Nanobody design against a CdiI immunity protein from Cytophagia

Target, a CdiI immunity protein domain-containing protein: MNNSFDNLRVVFNIFSEEYDLTLDQNLGSLELSIKEGYIDELQLKKEIKQALEDPEFQWLDFAIENRLIVYNKANYNNESIKQYFLSLICEFLKVD

Starting nanobody, numbered sequentially along the chain: QVQLVESGGGLVQAGGSLRLSCTASGYISIILRMAWYRQAPGKERELVAAISISGSTDYADSVKGRFTISRDNTKNTVSLQMDSLKPEDTAVYYCNAVLLDLDTLDPLDFWGQGTQVTVSS

Predicted complex (target, then binder):
Amino acid sequence: MNNSFDNLRVVFNIFSEEYDLTLDQNLGSLELSIKEGYIDELQLKKEIKQALEDPEFQWLDFAIENRLIVYNKANYNNESIKQYFLSLICEFLKVD
Amino acid sequence: QVQLVESGGGLVQAGGSLRLSCTASGYISIILRMAWYRQAPGKERELVAAISISGSTDYADSVKGRFTISRDNTKNTVSLQMDSLKPEDTAVYYCNAVLLDLDTLDPLDFWGQGTQVTVSS
């Protein structure tokens, strides 16, 4: 039933702490996923804008649900996940 | 519009300290990153220190252990504490902020006008 944010869910999973990958490796996976069509970049941008503009968006629940955060969940909250995600956006945009 | 207002530059003897400050003002969206760059005469502008919205820091090798960047997200202010200054640190120091355009999700770079730091021997 939950089809909203389908592309953002893939992005969160790419950066999952479970993979024990470097930031550069995860950024490379994101770039490849967009290039190969597993992520719709235009729709992803709309999803990101929607999440950032929604004051009720549950960043922590979304991160847990999509396995960005698996360990030490008590160390995080909605604001810390949002800030971490924004840092990833900053790094990805500079690759171009 | 966004403006970066810098302060704290000046003349100091080697071994001394300075604290640079930069405040972003205007219609501020989300600031993803704030940084200090420097440019000495005849050289290319180089990164000195950067700090992300999550608090992660990055430093040029030449300043590690001597310079400390810090950020106050509630005031949109970045500071650079510069200790144990050397004549080689002489440069114009520029504040940089990268903002997120929420309509396009493109980065927007803003730069201060620069502040002179001169370290005498």

All structures were modeled and all effects on binding are estimates, with none tested by experiment.

Step 1. The starting design, which served as the first reference, received Ile53 to Leu, Leu102 to Lys and Pro107 to Tyr. Predicted affinity decreased. In the reference, CDR2 Ile53 lay against target Gln83, Leu86 and Ser87, while in CDR3 Leu102 grazed target Lys49 and Leu52, and Pro107 rested on target Leu93. The variant had no reliable pose, so repulsion between its new lysine and target Lys49 was only one possible cause.

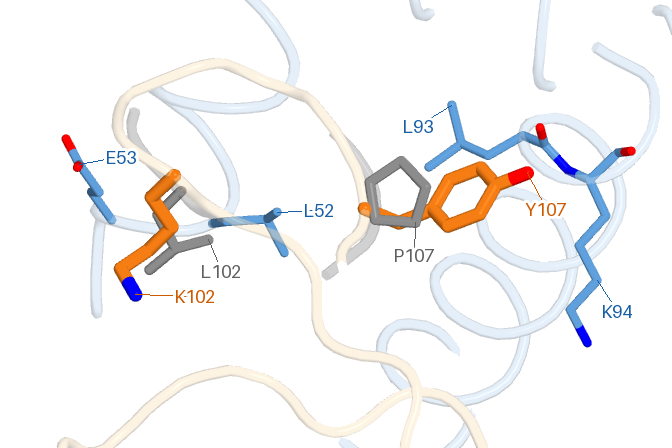
Leu102 to Lys and Pro107 to Tyr on the reference pose near target Leu52, Glu53, Leu93 and Lys94, with old side chains gray, new ones orange and target residues blue. Only one of the repeated predictions is pictured each time, with dashes for its possible hydrogen bonds; the discussion ignores those that don't recur across predictions.

Step 2. Leu100 to Tyr, Asp103 to Tyr and Thr104 to Pro, all in CDR3, lowered predicted affinity. Leu100 had lightly touched target Leu52, Leu86, Ile89 and Leu93, and Thr104 had brushed target Lys45. Asp103 had formed a salt bridge with target Lys49, which an uncharged tyrosine could not supply. That loss may have mattered, but the variant's placement was too uncertain to tell.

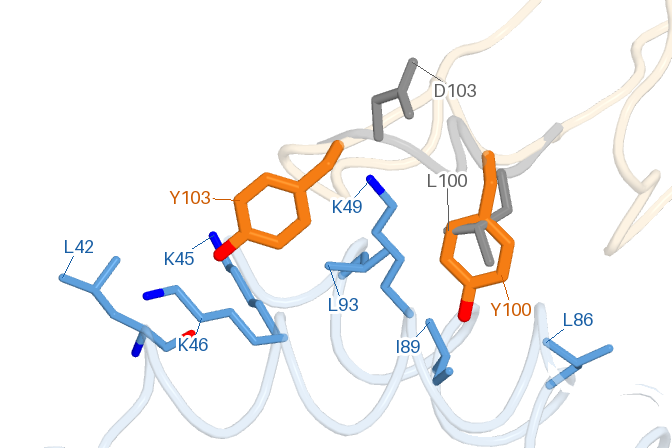
Leu100 to Tyr and Asp103 to Tyr on the reference pose, with target Lys49, Leu86, Ile89 and Leu93.

Step 3. Predicted affinity decreased with Arg33 to Ser, Ser54 to Arg and Asp106 to Glu. CDR1 Arg33 had leaned on target Cys90, though near the like charge of target Lys94. Ser54 had met target Gln83, and Asp106 had just reached target Leu93. No dependable pose emerged to show how the three replacements changed these contacts.

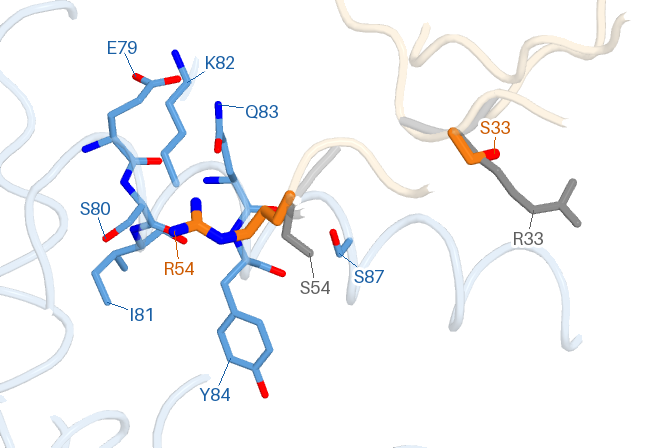
Ser54 to Arg and Arg33 to Ser on the reference pose, with target Gln83, Tyr84 and Ser87.

Step 4. Leu100 to Trp, made alone, decreased predicted affinity. The leucine had only loose contact with a hydrophobic patch of the target, yet the larger side chain left the complex without a settled pose. The patch may have lacked room for an aromatic ring, which would also fit the result with tyrosine in step 2.

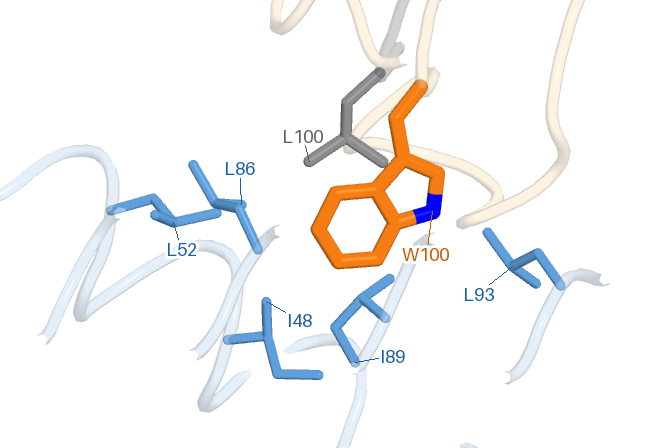
Leu100 to Trp beside target Ile48, Leu52, Leu86, Ile89 and Leu93.

Step 5. Ile53 to Val, Ser54 to Asp and Asp106 to Glu increased predicted affinity, and this design became the reference. Val53 kept the contacts with target Gln83, Leu86 and Ser87 using one carbon fewer. Position 54 shifted from target Gln83 to Ser87, whose hydroxyl is a suitable neighbor for a carboxylate. The faint contact at 106 moved from target Leu93 to Lys45, an opposite charge. The gain could not be assigned to any one replacement.

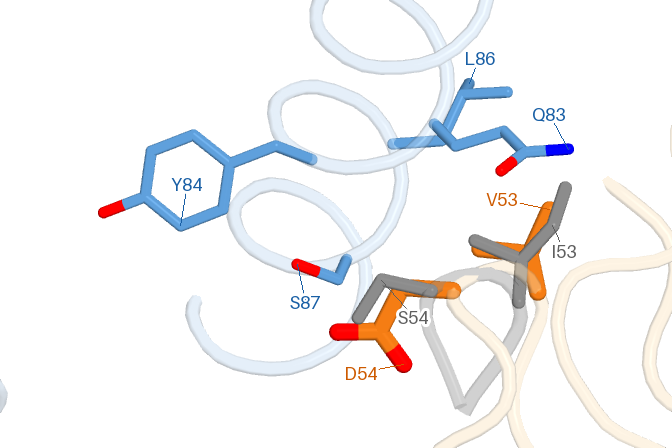
Ile53 to Val and Ser54 to Asp with target Gln83, Tyr84, Leu86 and Ser87.

Step 6. With Asp54 to Tyr, predicted affinity decreased sharply. The short aspartate had sat against target Ser87, whereas the tyrosine variant could not be placed with confidence. A bulky ring was probably hard to accommodate so close to the target helix.

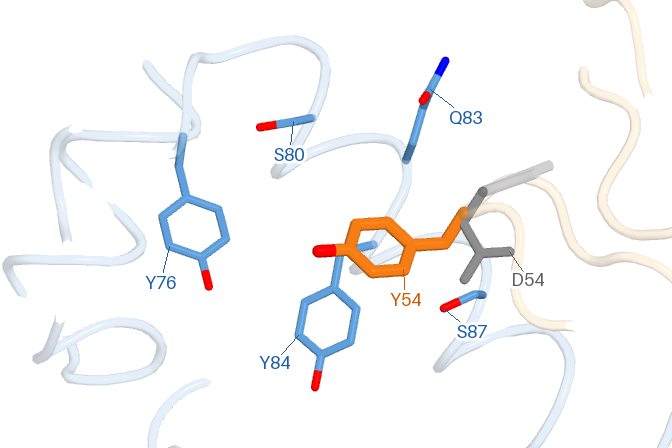
Asp54 to Tyr near target Tyr76, Ser80, Gln83, Tyr84 and Ser87.

Step 7. Asp54 to His, Leu100 to Val and Thr104 to Tyr produced a large decrease in predicted affinity. The reference had contacted target Ser87 through position 54, the hydrophobic patch weakly through 100, and Lys45 weakly through 104. The variant's pose was unresolved. A ring at 54 was again a plausible problem, although either CDR3 replacement could have contributed.

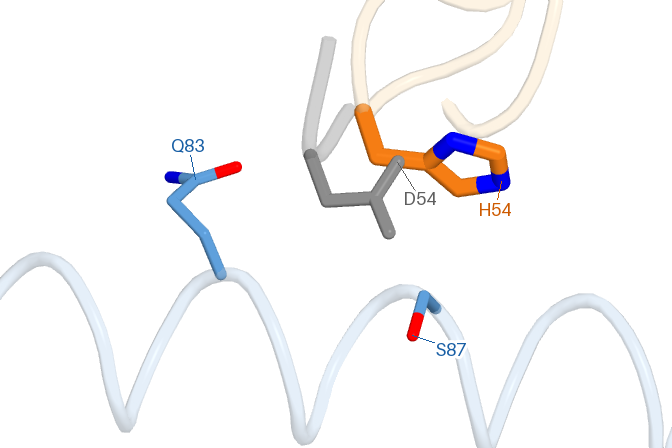
Asp54 to His with target Gln83 and Ser87.

Step 8. Asp54 to Asn left predicted affinity essentially unchanged, and the reference kept its aspartate. Asparagine, similar in shape but neutral, preserved the contact with target Ser87. Elsewhere, binder Arg33 gained a hydrogen bond to the backbone of target Asp96, and binder Asp103 was no longer near the like charge of target Glu53. Compact size and polarity seemed to matter more at 54 than charge.

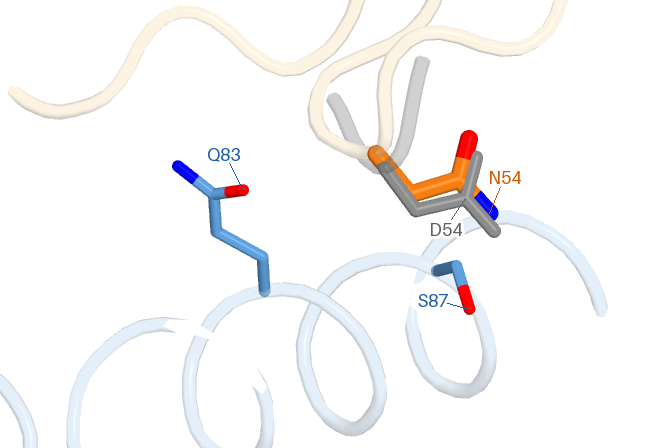
Asp54 to Asn with target Gln83 and Ser87.

Step 9. Ile30 to Ser, Leu32 to Tyr and Glu106 to Tyr were combined, and predicted affinity fell steeply. In CDR1, Ile30 had covered target Leu52 and Leu86, and Leu32 had covered target Leu86 and Cys90, while Glu106 had only skimmed target Lys45. No trustworthy pose remained. A small polar serine and a large tyrosine may have fitted this nonpolar surface less well than the aliphatic pair, but neither was tested alone.

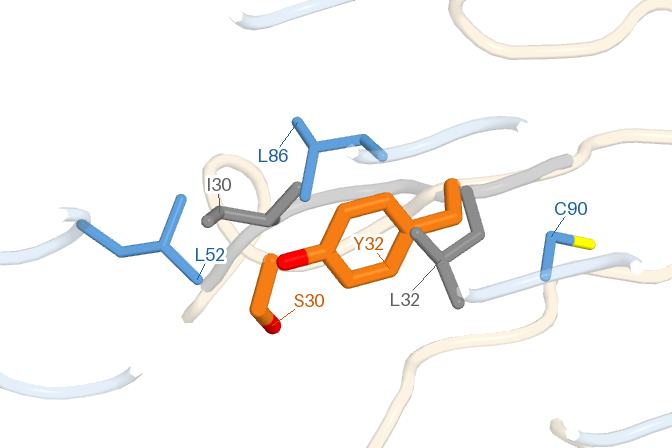
Leu32 to Tyr and Ile30 to Ser on the reference pose, with target Leu52, Leu86 and Cys90.

Step 10. Predicted affinity increased with Pro107 to Ala, which was carried forward into the reference. Alanine rested on target Leu93 as proline had, and binder Asp103 lost its proximity to target Glu53. That relief had also occurred in step 8 with no net benefit, so the contacts did not fully explain the gain. Removing the proline ring freed a backbone NH and may have let CDR3 settle more favorably.

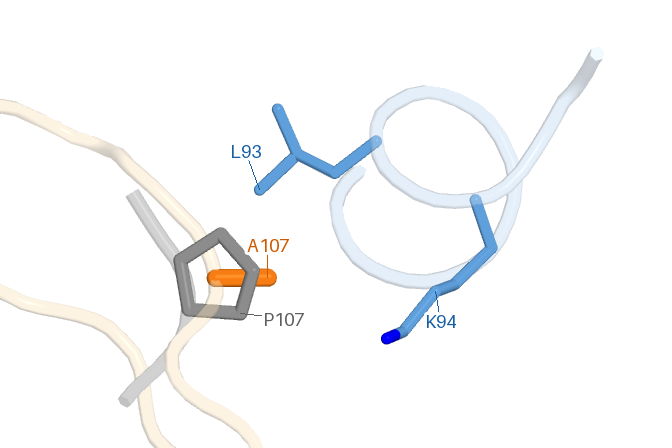
Pro107 to Ala beside target Leu93 and Lys94.

Step 11. Asp54 to Ile, Leu105 to Tyr and Ala107 to Leu greatly decreased predicted affinity. In the reference, Asp54 touched target Gln83 and hydrogen-bonded to target Ser87, a bond that an isoleucine side chain could not make. Leu105 lay on target Lys45 and Ile48, and Ala107 on target Leu93. Both of those CDR3 positions gained bulk, but without a credible pose, crowding could not be distinguished from lost polarity.

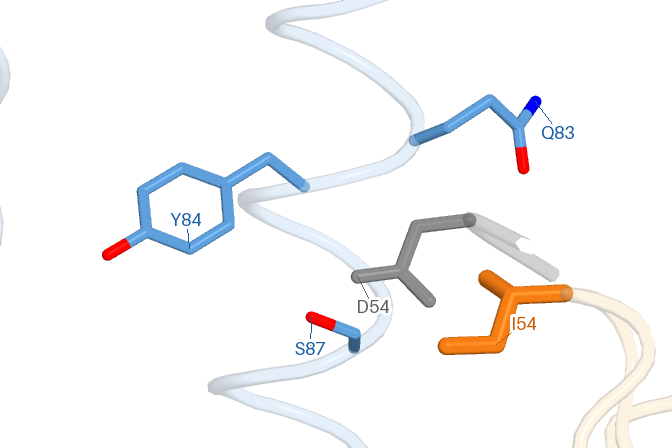
Asp54 to Ile with target Gln83, Tyr84 and Ser87.

Step 12. A large decrease in predicted affinity followed Val53 to Tyr, Thr104 to Ser and Leu108 to Lys. Tyr53 kept target Gln83 and Leu86 but lost Ser87. Binder Asp54 also lost its packing on target Ser87, and binder Ala107 left target Leu93. Ser104 gained a backbone hydrogen bond with target Lys45, and position 108 had no stable contact before or after. New contacts from binder Leu100 to target Ile89, and from binder Leu102 to target Lys49 and Glu53, did not compensate. The tyrosine may have pushed the nanobody into a poorer position, though it was not tested alone.

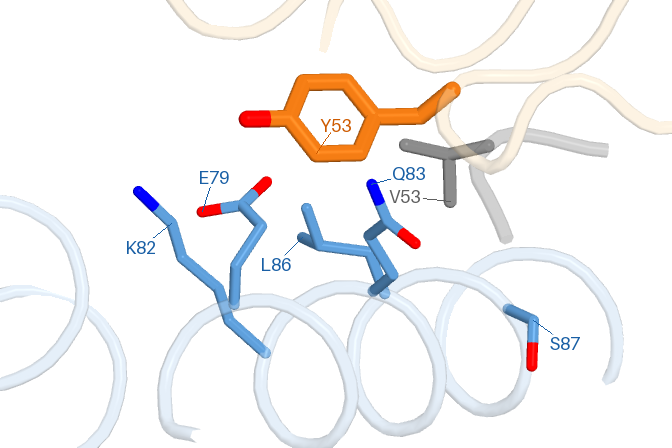
Val53 to Tyr near target Glu79, Lys82, Gln83, Leu86 and Ser87.

Step 13. Ala107 to Val decreased predicted affinity. Valine kept target Leu93 and added Lys94, while binder Leu100 reached target Ile89 and binder Leu102 gained a backbone hydrogen bond with target Lys49. These added contacts did not explain the decrease. Branching next to the backbone may have constrained CDR3 in a less favorable shape.

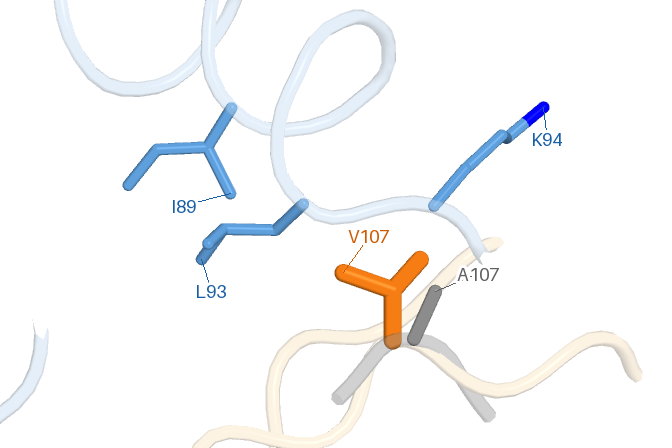
Ala107 to Val with target Ile89, Leu93 and Lys94.

Step 14. Leu105 to Ile increased predicted affinity by a large margin and gave a new reference. Isoleucine retained target Lys45 and Ile48 and added Lys49 and Leu93, thereby spanning two helical segments. Binder Asp54 gained contact with target Tyr84 and a backbone hydrogen bond with target Ser87. Binder Val98 met target Cys90, while binder Leu102 came off target Leu52. Since the two side chains are isomers, the benefit probably came from shape, with the earlier branch fitting better among the target's aliphatic residues and lysine stems.

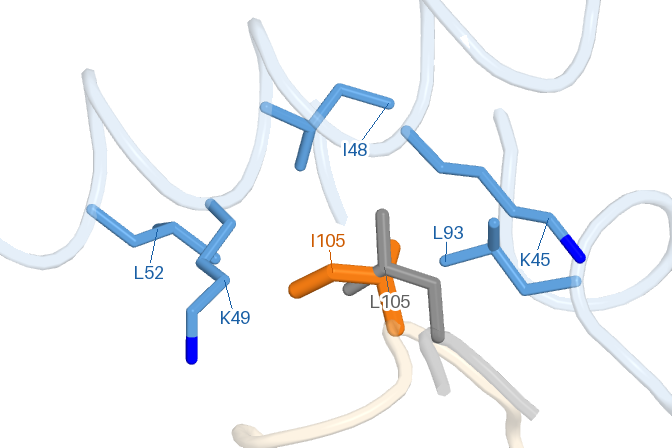
Leu105 to Ile among target Lys45, Ile48, Lys49, Leu52 and Leu93.

Step 15. Predicted affinity decreased greatly with Ala107 to Ile. In this reference, alanine made backbone-to-backbone hydrogen bonds with target Leu93 and Val95 and lay against Leu93 and Lys94. Isoleucine kept only the side-chain contact with target Leu93. Binder Val98 lost target Lys94, and binder Asp54 lost its two gains from step 14, although binder Leu100 and Leu102 picked up target Ile89 and Leu52, respectively. Together with the valine result, this suggested that a small side chain at 107 allowed the backbones to approach closely.

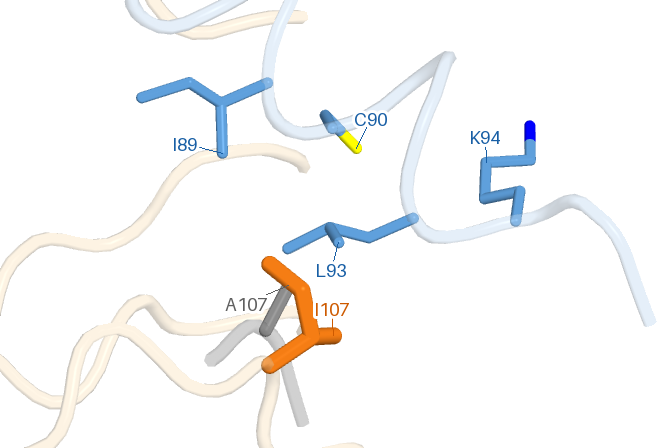
Ala107 to Ile with target Ile89, Cys90, Leu93 and Lys94.

Step 16. Ser52 to Asn, Val53 to Ile and Asp54 to Asn caused a steep decrease in predicted affinity. Asn52 grazed target Glu91 as well as Ser87, Ile53 lost target Gln83, and Asn54 lost target Tyr84 and both hydrogen bonds with Ser87. In CDR3, Glu106 left target Val95, and Ala107 lost its backbone bond to target Leu93 and its contact with Lys94. Asn54 alone had been tolerated in an earlier reference, so either the added bulk at 52 and 53 was disruptive or the newer fit depended more on aspartate.

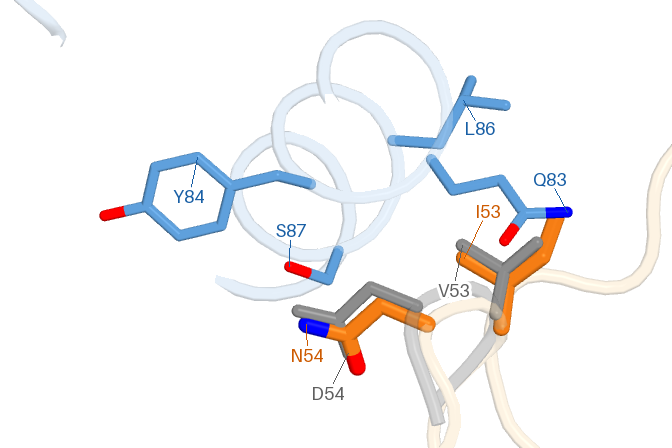
Asp54 to Asn and Val53 to Ile with target Gln83, Tyr84, Leu86 and Ser87.

The best design was that of step 14, with a confidently modeled interface and much higher predicted affinity than the start. It carried Ile53 to Val, Ser54 to Asp, Leu105 to Ile, Asp106 to Glu and Pro107 to Ala.

Final sequence: QVQLVESGGGLVQAGGSLRLSCTASGYISIILRMAWYRQAPGKERELVAAISVDGSTDYADSVKGRFTISRDNTKNTVSLQMDSLKPEDTAVYYCNAVLLDLDTIEALDFWGQGTQVTVSS

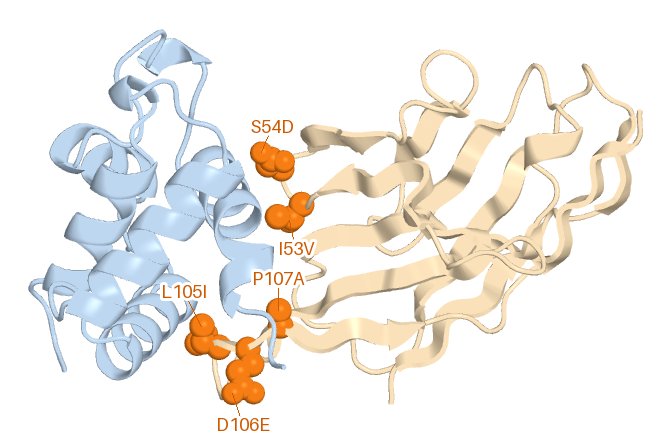
The final complex, with the target pale blue, the nanobody pale orange and the side chains that differ from the start as orange spheres.

For this target, the predictions favored compact side chains fitted closely to its helices. Aliphatic Ile30, Leu32 and Val53 of the binder covered target Leu86, with Leu32, Arg33 and Val98 on target Cys90. Binder position 54 favored a short polar residue, best represented by aspartate hydrogen-bonded to target Ser87. The clearest single gains came from isoleucine at 105, between target Lys45, Ile48, Lys49 and Leu93, and alanine at 107, whose backbone paired with the target where its helix gave way to a loop. Binder Asp103 and Asp109 formed salt bridges with target Lys49 and Lys94, respectively, though neither was tested in isolation.

The predictions argued against tyrosine at binder position 54, tryptophan at 100, and proline or the branched valine and isoleucine at 107. Every variant that introduced an aromatic residue had lower predicted affinity, although most carried other replacements too. Added contacts were not enough by themselves, and designs fared best when they preserved both the CDR2 hold on target Ser87 and the close approach of CDR3 to target Leu93.